Side-chain changes in a minibinder against a YhbY family protein

The surface that the binder covered was a patchwork of helices, an exposed strand and several loops on a YhbY family RNA-binding protein from a Candidatus Bathyarchaeota archaeon. It offered both nonpolar patches and charged side chains. All structures and binding outcomes described here were computed, and none was measured.

The target sequence was: MRGGQKISDVKGEGPSKKKFRRLSERSASAKPKIWVGKAGLTDEFITQLKKQLKVDKLVKVKVQKSFASVHGMNEITGAAAAATGAYVIDVRGRTFTLYREKDDVSETS

The 92-residue starting binder was: DPPPPRPYRVEVVITASDGRPYRIVAQFQNDEELIEEVKRLARELEGLSLEEVKRRIRRFRREYKRRNPKGPLYFAAVDEKTGRVVNVRPPQ

Predicted starting complex, target first:
């Protein structure tokens, strides 16, 4: 099957149950590091978010009300996570928290 | 008492009808039946127009929410070459 050959699971499961709980606890006390503004999930924002995830691994993002009013927070969060290769840890109000285990990319060719 | 489900993530690259590759990414609770449903959906997206891809994802999200009103489902499509998300738009 030439088409559709690029189906893959992410290697292994996401964070373990214990690690996920610990990350969720850290997220609850974390302050937002960066903001999604009116322009939304621009290329520039995604690039900044990737850099921050590489440094901190766990990054809390605040979403400006004007953008959150157009899209649901789960939709915005999912898009940001997909674009950065991160896992979603938490969505709370107009914030979401992402976690990226490593900057190594697990890809299937 | 079993541990709570850990999150699971599926990533699939499809080629849409415009010939462009899109990375379909979903994160959800680790449920074997749901994993197979998501993989089946992803295979069905191959060759569709981007608008039909978006429609299929929206439909799947609606159906999942009915069955699991409090279960998280994060679903997105990303242009594989540019990294741009395609199912979220900025406000006017």
């Amino acid at each position: 099957m030439r088409g559709g050959q690029k189906i893959s699971d992410v290697k292994g499961e996401g964070p373990s149950k214990k690690k996920f709980r610990r990350l969720s606890e850290r997220s609850a006390s974390a302050k937002p590091k960066i903001w999604v503004g009116k322009a939304g999930l621009t290329d520039e924002f995604i690039t900044q978010l990737k850099k921050q995830l590489k440094v901190d691994k766990l990054v809390k993002v605040k979403v400006q009300k004007s953008f959150a009013s157009v899209h649901g927070m789960n939709e915005i969060t999912g898009a940001a996570a997909a674009a950065t290769g991160a896992y979603v840890i938490d969505v709370r109000g107009r914030t979401f928290t992402l976690y990226r285990e490593k900057d190594d990319v697990s890809e299937t060719s | 008492d079993p541990p709570p489900p850990r999150p699971y993530r599926v990533e699939v690259v499809i080629t849409a009808s415009d010939g462009r590759p899109y990375r379909i990414v979903a994160q959800f609770q680790n449920d074997e039946e749901l994993i197979e449903e998501v993989k089946r959906l992803a295979r069905e997206l191959e060759g569709l127009s981007l608008e039909e891809v978006k429609r299929r994802i929206r439909r799947f999200r609606r159906e999942y929410k009915r069955r699991n009103p409090k279960g998280p489902l994060y679903f997105a499509a990303v242009d594989e070459k540019t990294g741009r998300v395609v199912n979220v738009r900025p406000p006017q």

Each design was made by mutating the best binder so far, called the parent, and was compared with it.

The first design changed glutamate 11 to histidine and glutamine 27 to tryptophan. Its complex with the target was predicted to be far weaker than the parent's. On neighboring binder strands, Glu11 had touched target Val10, while Gln27 had lain against target Tyr87 and Val88 and hydrogen-bonded to the Val88 backbone. The variant could not be placed reliably on the target. Tryptophan may have been too bulky, but the two mutations could not be separated.

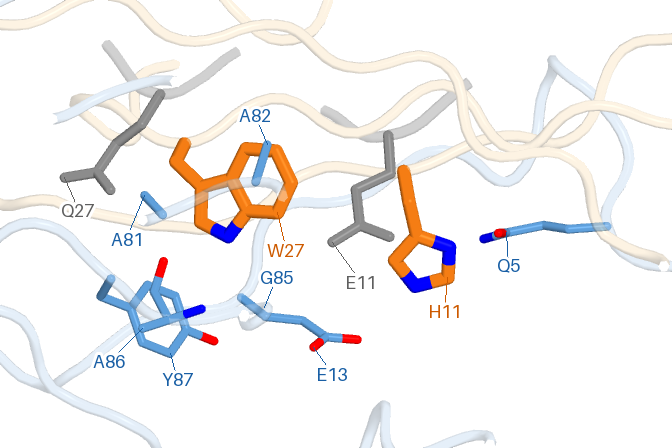
Glutamine 27 to tryptophan and glutamate 11 to histidine near target Glu13, Ala86 and Tyr87, with old side chains gray, new ones orange and target residues blue. The close-ups each come from a single predicted structure, whose polar contacts are dashed; the description keeps to bonds found in a majority of the models.

The binder bearing proline 5 to lysine and lysine 65 to glutamate was predicted to engage the target more tightly than the parent. Neither original residue had made steady contact. Lys5, in the N-terminal loop, now grazed target Lys17, and Glu65, in the second helix, grazed target Asn74. Such light contacts did little to explain the gain. This design became the parent.

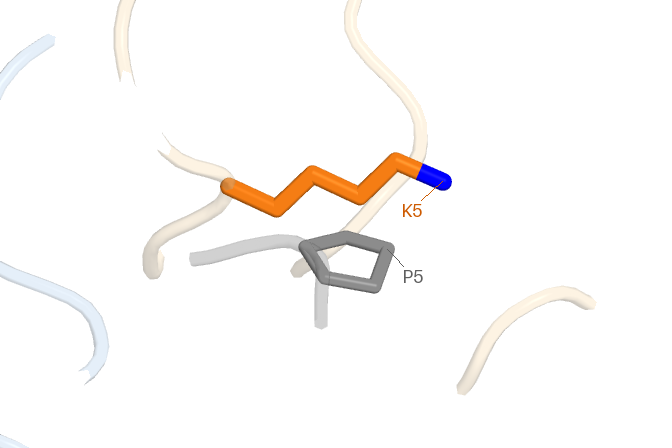
Proline 5 to lysine, with no target residue near enough to be drawn.

Changing valine 78 to phenylalanine and proline 90 to leucine rendered the binder far less potent in the prediction. Val78, on the third strand, had rested on target Ala82, and the ring reached Ala83 as well. Loop residue 90 traded target Ala39 for Leu41. Elsewhere, binder Arg9 lost its packing with target Tyr87, suggesting that one of the larger side chains had disturbed the fit.

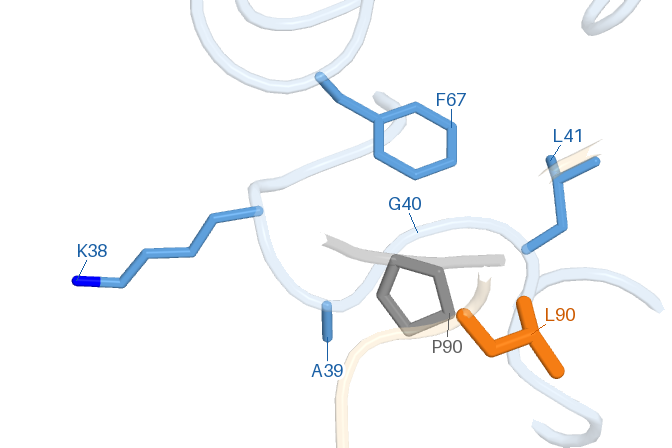
Proline 90 to leucine beside target Ala39, Leu41 and Phe67.

Against the parent, the design with proline 7 to serine and arginine 84 to alanine roughly tied on predicted affinity. Serine gave up proline's packing with target Pro15 and Phe20 and a backbone hydrogen bond to target Gly14. Alanine lost the loop's salt bridge to target Asp43. Either these contacts mattered little or new ones, including a backbone bond from binder Glu11 to target Ser8, compensated. The parent was retained.

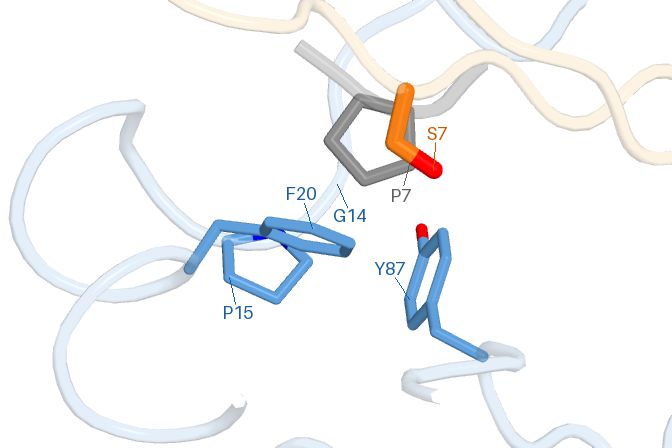
Proline 7 to serine near target Gly14, Pro15, Phe20 and Tyr87.

With arginine 23 to leucine, affinity was estimated to be close to the parent's. Arg23, on the second strand, had hydrogen-bonded to the backbone of target Ala82. Leucine's side chain could not form that bond and found no lasting contact, so the bond appeared dispensable.

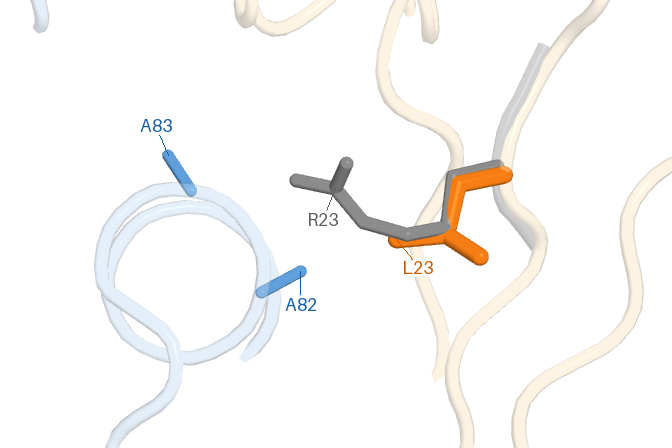
Arginine 23 to leucine near target Ala82 and Ala83.

Arginine 23 to alanine, together with arginine 84 to histidine, gave a complex predicted to be weaker than the parent's. Ala23 lost the bond to target Ala82, and His84 replaced the salt bridge to target Asp43 with a hydrogen bond. Binder Arg6 also lost its salt bridge to target Glu13. Both arginines had been replaced earlier without evident cost, so the cause may have been these particular substitutes or their combination.

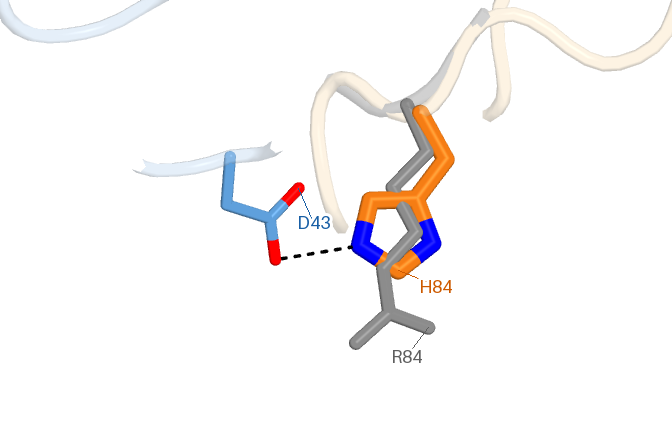
Arginine 84 to histidine beside target Asp43.

The binder bearing tyrosine 74 to glutamate was expected to engage the target far less tightly than the parent. From the third strand, Tyr74 had covered target Asn74, Thr77, Gly78, Val88 and Val91, and without it no dependable binding arrangement emerged. Glycine leaves room on a helix face for a flat ring. Glutamate probably failed to fill that space and brought a charge to a largely nonpolar patch.

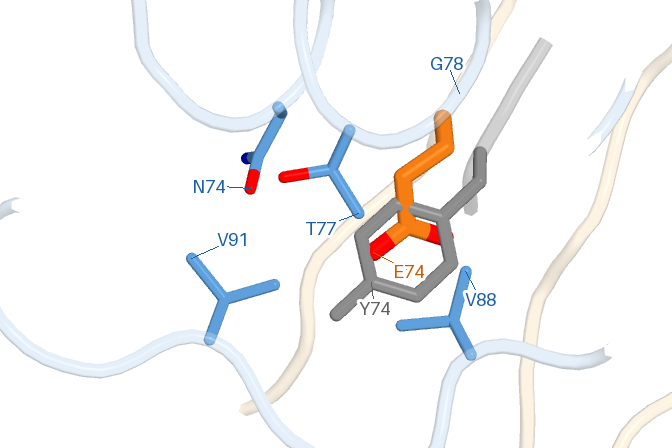
Tyrosine 74 to glutamate among target Asn74, Thr77, Gly78, Val88 and Val91.

Arginine 58 to phenylalanine and valine 78 to methionine left the binder about equally potent in the model. Helix residue 58 lost only a faint contact with target Glu75, and Met78 brushed target Ala82 and Ala83. Unlike a rigid ring, methionine can bend away from a tight spot, which may explain why it was tolerated.

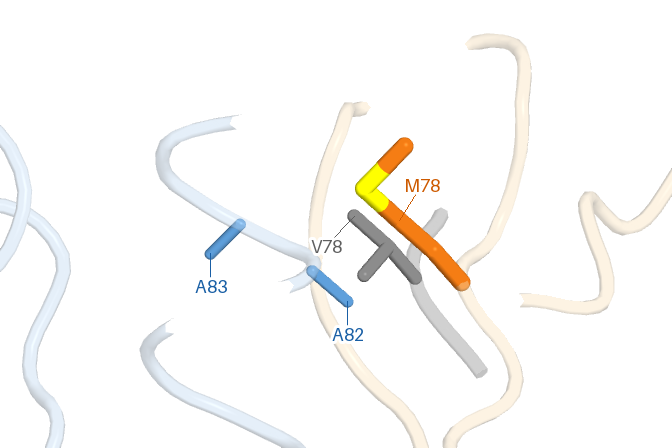
Valine 78 to methionine beside target Ala82 and Ala83.

Against the parent, the design with glutamate 46 to glutamine and arginine 89 to isoleucine came out about level on computed affinity. Loop residue 46 lost its hydrogen bond to target Gln5. Ile89 kept the bond that Arg89 had made to target His71, as was reasonable for a bond formed by the binder's backbone.

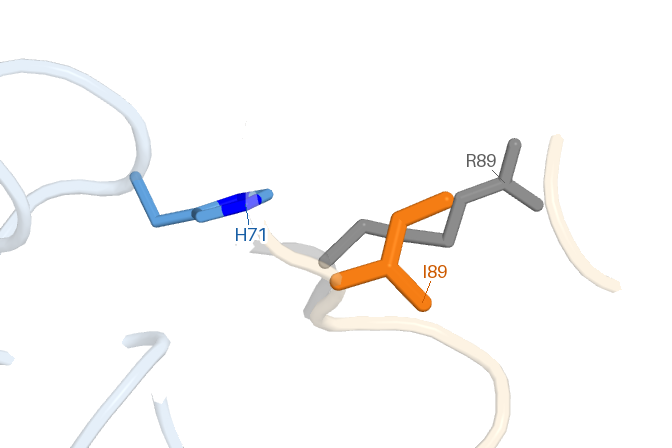
Arginine 89 to isoleucine beside target His71.

The affinity of the valine 78 to tyrosine variant was estimated to be far lower than the parent's. Like phenylalanine, tyrosine reached both target Ala82 and Ala83, and this time binder Tyr74 lost contact with target Gly78. The ring probably acted as a wedge, pushing the strand off the target helix. Touching more of the target did not amount to fitting it better.

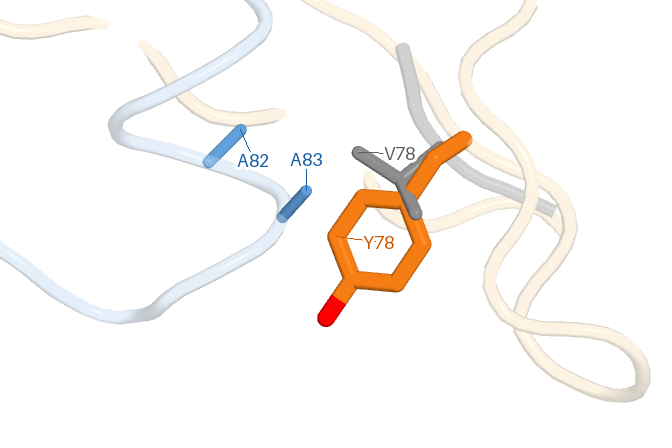
Valine 78 to tyrosine beside target Ala82 and Ala83.

Proline 3 to glutamate, together with proline 7 to isoleucine, gave a complex predicted to be tighter than the parent's. Residue 3 had no steady contact before or after. Ile7 kept the packing with target Phe20 but not the contacts with Gly14 and Pro15. Isoleucine suits a strand, and glutamate may have complemented the basic stretch around target Lys17, but neither mutation was tested alone. This design became the parent.

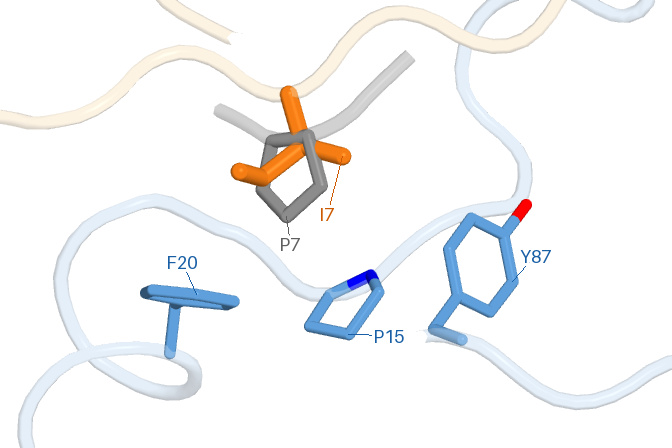
Proline 7 to isoleucine near target Pro15, Phe20 and Tyr87.

The binder bearing arginine 61 to glutamate and arginine 84 to phenylalanine was predicted to engage the target less tightly than the new parent. In the parent's second helix, Arg61 formed a salt bridge with target Glu75, whereas Glu61 set like charges side by side. Phe84 touched target Asp43 but could not pair with its charge. Repulsion was a plausible cause, although the loss of both salt bridges may have contributed.

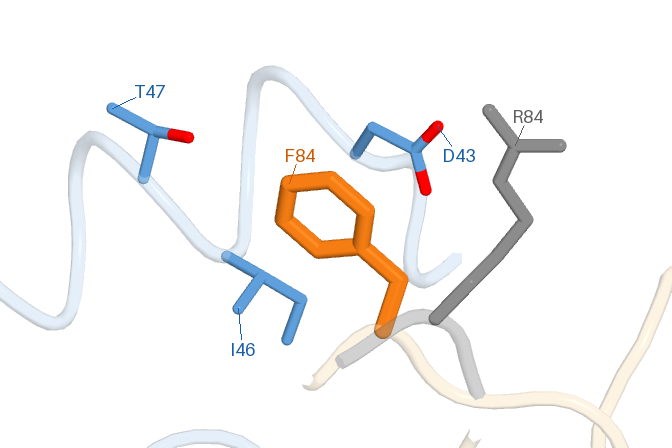
Arginine 84 to phenylalanine near target Asp43, Ile46 and Thr47.

Proline 90 to leucine, now alone, left predicted potency about unchanged. The side chain exchanged target Ala39 for Phe67, one nonpolar partner for another. Although the parent had since changed, this pointed to Phe78 as the likelier culprit in the earlier paired design.

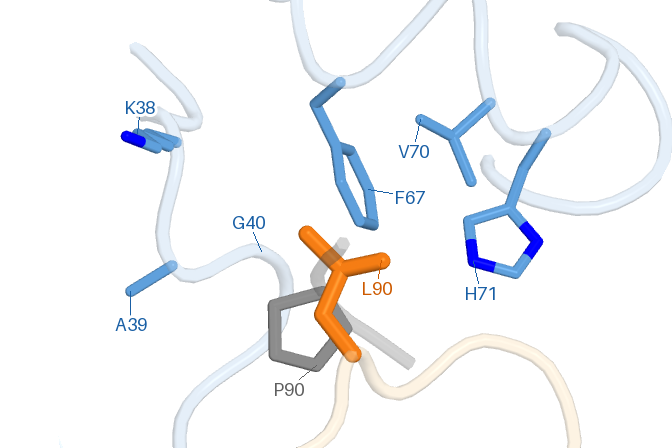
Proline 90 to leucine near target Ala39, Phe67 and Val70.

Against the parent, the proline 91 to glutamine variant roughly tied on modelled affinity. Pro91 had lain against target Phe67 and Val70, and glutamine kept only Val70. The binder's C-terminal tip seemed to tolerate a polar side chain.

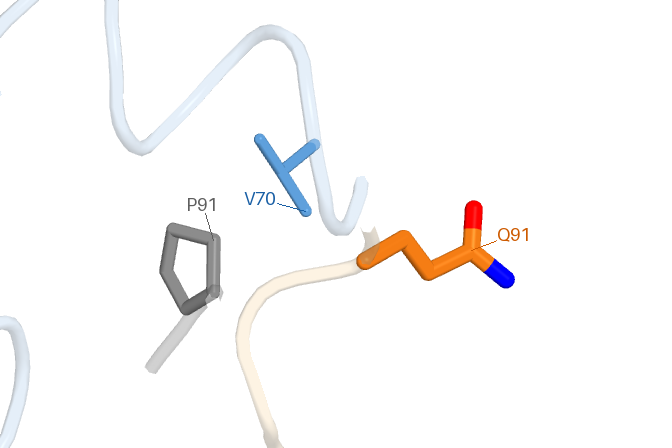
Proline 91 to glutamine beside target Val70, with the old binder laid onto the new pose.

With threonine 15 to glutamine and arginine 58 to lysine, affinity was estimated to be near the parent's. Strand residue 15 made no stable contact in either form. Arg58 formed a salt bridge with target Glu75 in this parent, while lysine only skimmed it. The retained positive charge, or neighboring binder Arg61, may have sufficed.

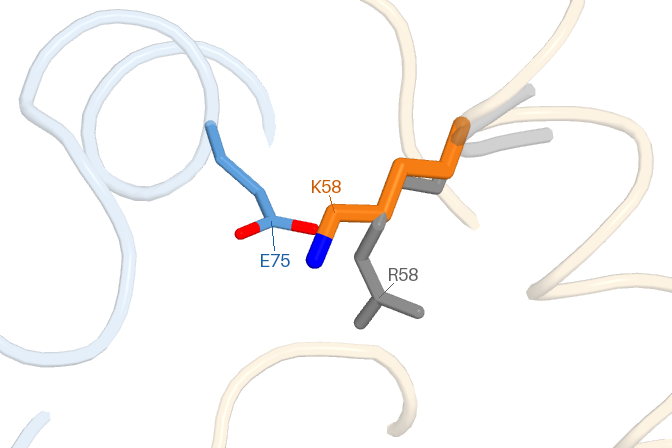
Arginine 58 to lysine beside target Glu75.

Glutamine 27 to aspartate gave a complex predicted to be weaker than the parent's. Asp27 merely grazed target Ala81, losing the packing with target Tyr87 and Val88 and the bond to the Val88 backbone. Aspartate is shorter and cannot donate a hydrogen bond from its charged side chain. Together with the tryptophan design, this suggested that glutamine's size and amide suited the target's exposed strand.

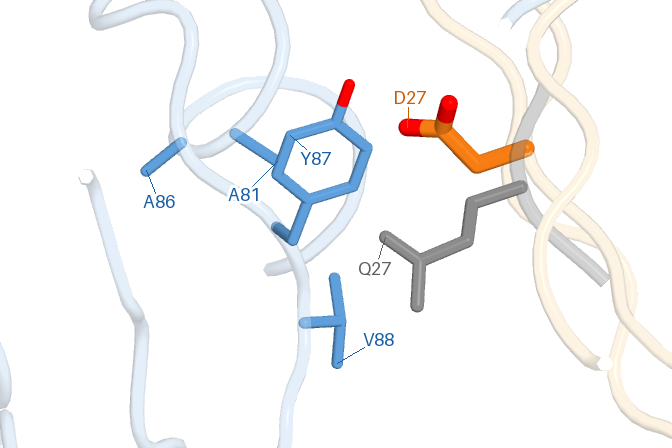
Glutamine 27 to aspartate near target Ala81, Ala86, Tyr87 and Val88.

The binder bearing isoleucine 7 to alanine and glutamate 65 to asparagine was predicted to engage the target about as tightly as the parent. Ala7 touched target Tyr87 in place of Phe20, and Asn65 lost Glu65's hydrogen bond to target Asn74. Binder Arg61 gained a bond to that same residue, perhaps making up the difference.

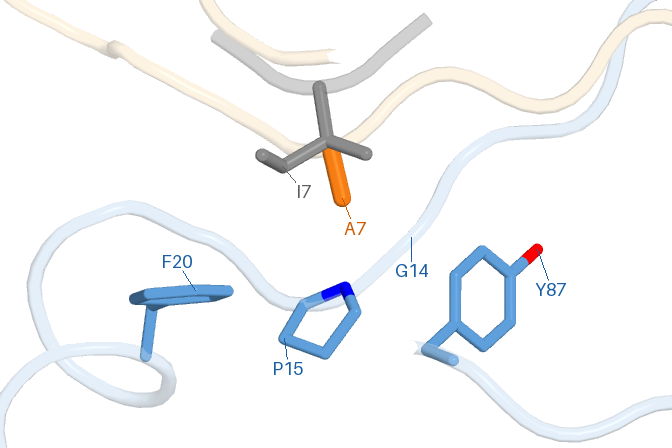
Isoleucine 7 to alanine near target Phe20 and Tyr87.

Arginine 23 to methionine and arginine 61 to asparagine rendered the binder far less potent in the prediction. Met23 lost the bond to target Ala82, and the short, neutral Asn61 no longer reached target Glu75. Binder Val78 also came away from target Ala82. Because leucine had been tolerated at position 23, and both designs that replaced Arg61 had suffered, the lost salt bridge was the stronger suspect.

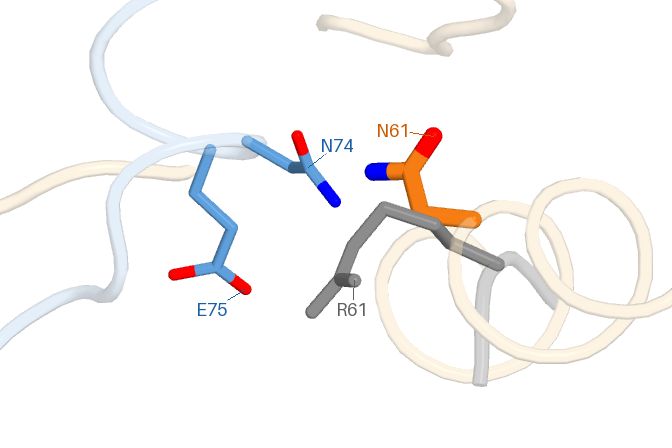
Arginine 61 to asparagine near target Asn74 and Glu75.

Against the parent, the lysine 5 to proline variant won on predicted affinity. Both residues lay against target Phe20, so the contacts did not explain the gain. Proline may have stiffened the loop or removed a positive charge from a basic neighborhood. This reversion to the starting residue was kept, and it suggested that the earlier gain had come from Glu65 or had depended on the surrounding sequence.

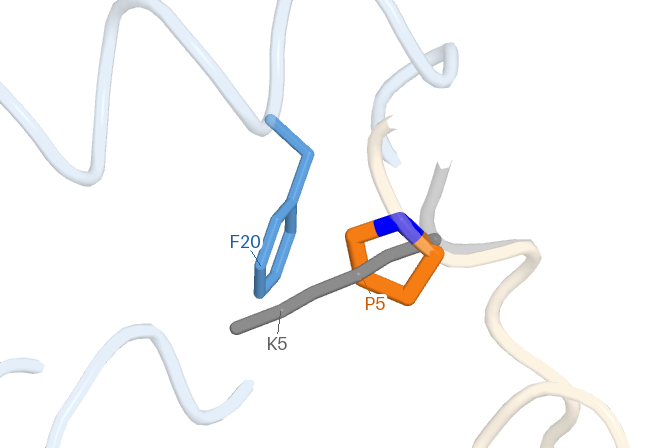
Lysine 5 to proline beside target Phe20.

That design was the best overall, with a confidently modelled interface and predicted binding far stronger than the starting binder's. It carried proline 3 to glutamate, proline 7 to isoleucine and lysine 65 to glutamate, and its Glu3 now formed a salt bridge with target Lys17.

Its sequence was: DPEPPRIYRVEVVITASDGRPYRIVAQFQNDEELIEEVKRLARELEGLSLEEVKRRIRRFRREYERRNPKGPLYFAAVDEKTGRVVNVRPPQ

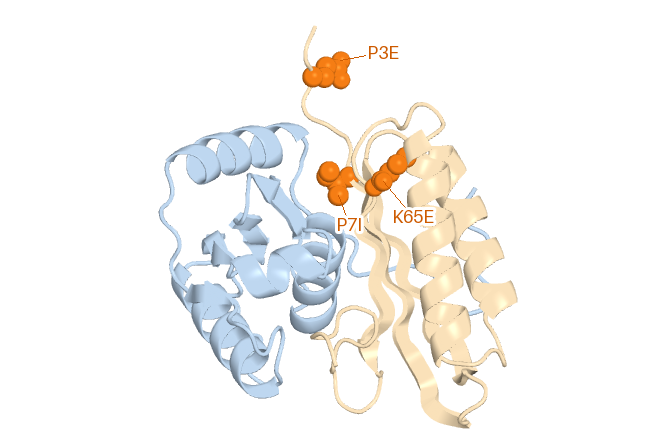
The whole final complex, with the target pale blue, the binder pale orange and side chains that differ from the start as orange spheres.

The predictions favored a binder whose strands fitted closely against the target's alanine-rich helix and adjacent strand. The clearest preferences were tyrosine at binder position 74 over target Gly78 and its neighbors, glutamine at 27 beside target Tyr87 and Val88, and compact valine, or flexible methionine, at 78 against target Ala82. Binder Val25, Ala76, Val85 and Val88 added small nonpolar contacts along the helix, although they were never varied.

Around this core, the predictions favored arginine at binder position 61 facing target Glu75, on evidence from paired mutations only. The best design also had Glu3 near target Lys17, with nonpolar Pro5 and Ile7 against target Phe20, though position 7 accepted smaller residues. Binder positions 23, 58 and 89 to 91 allowed some substitution. The changes to avoid were an acidic side chain at 27, 61 or 74, an aromatic ring at 78 and, less certainly, a bulky ring at 27 or 84.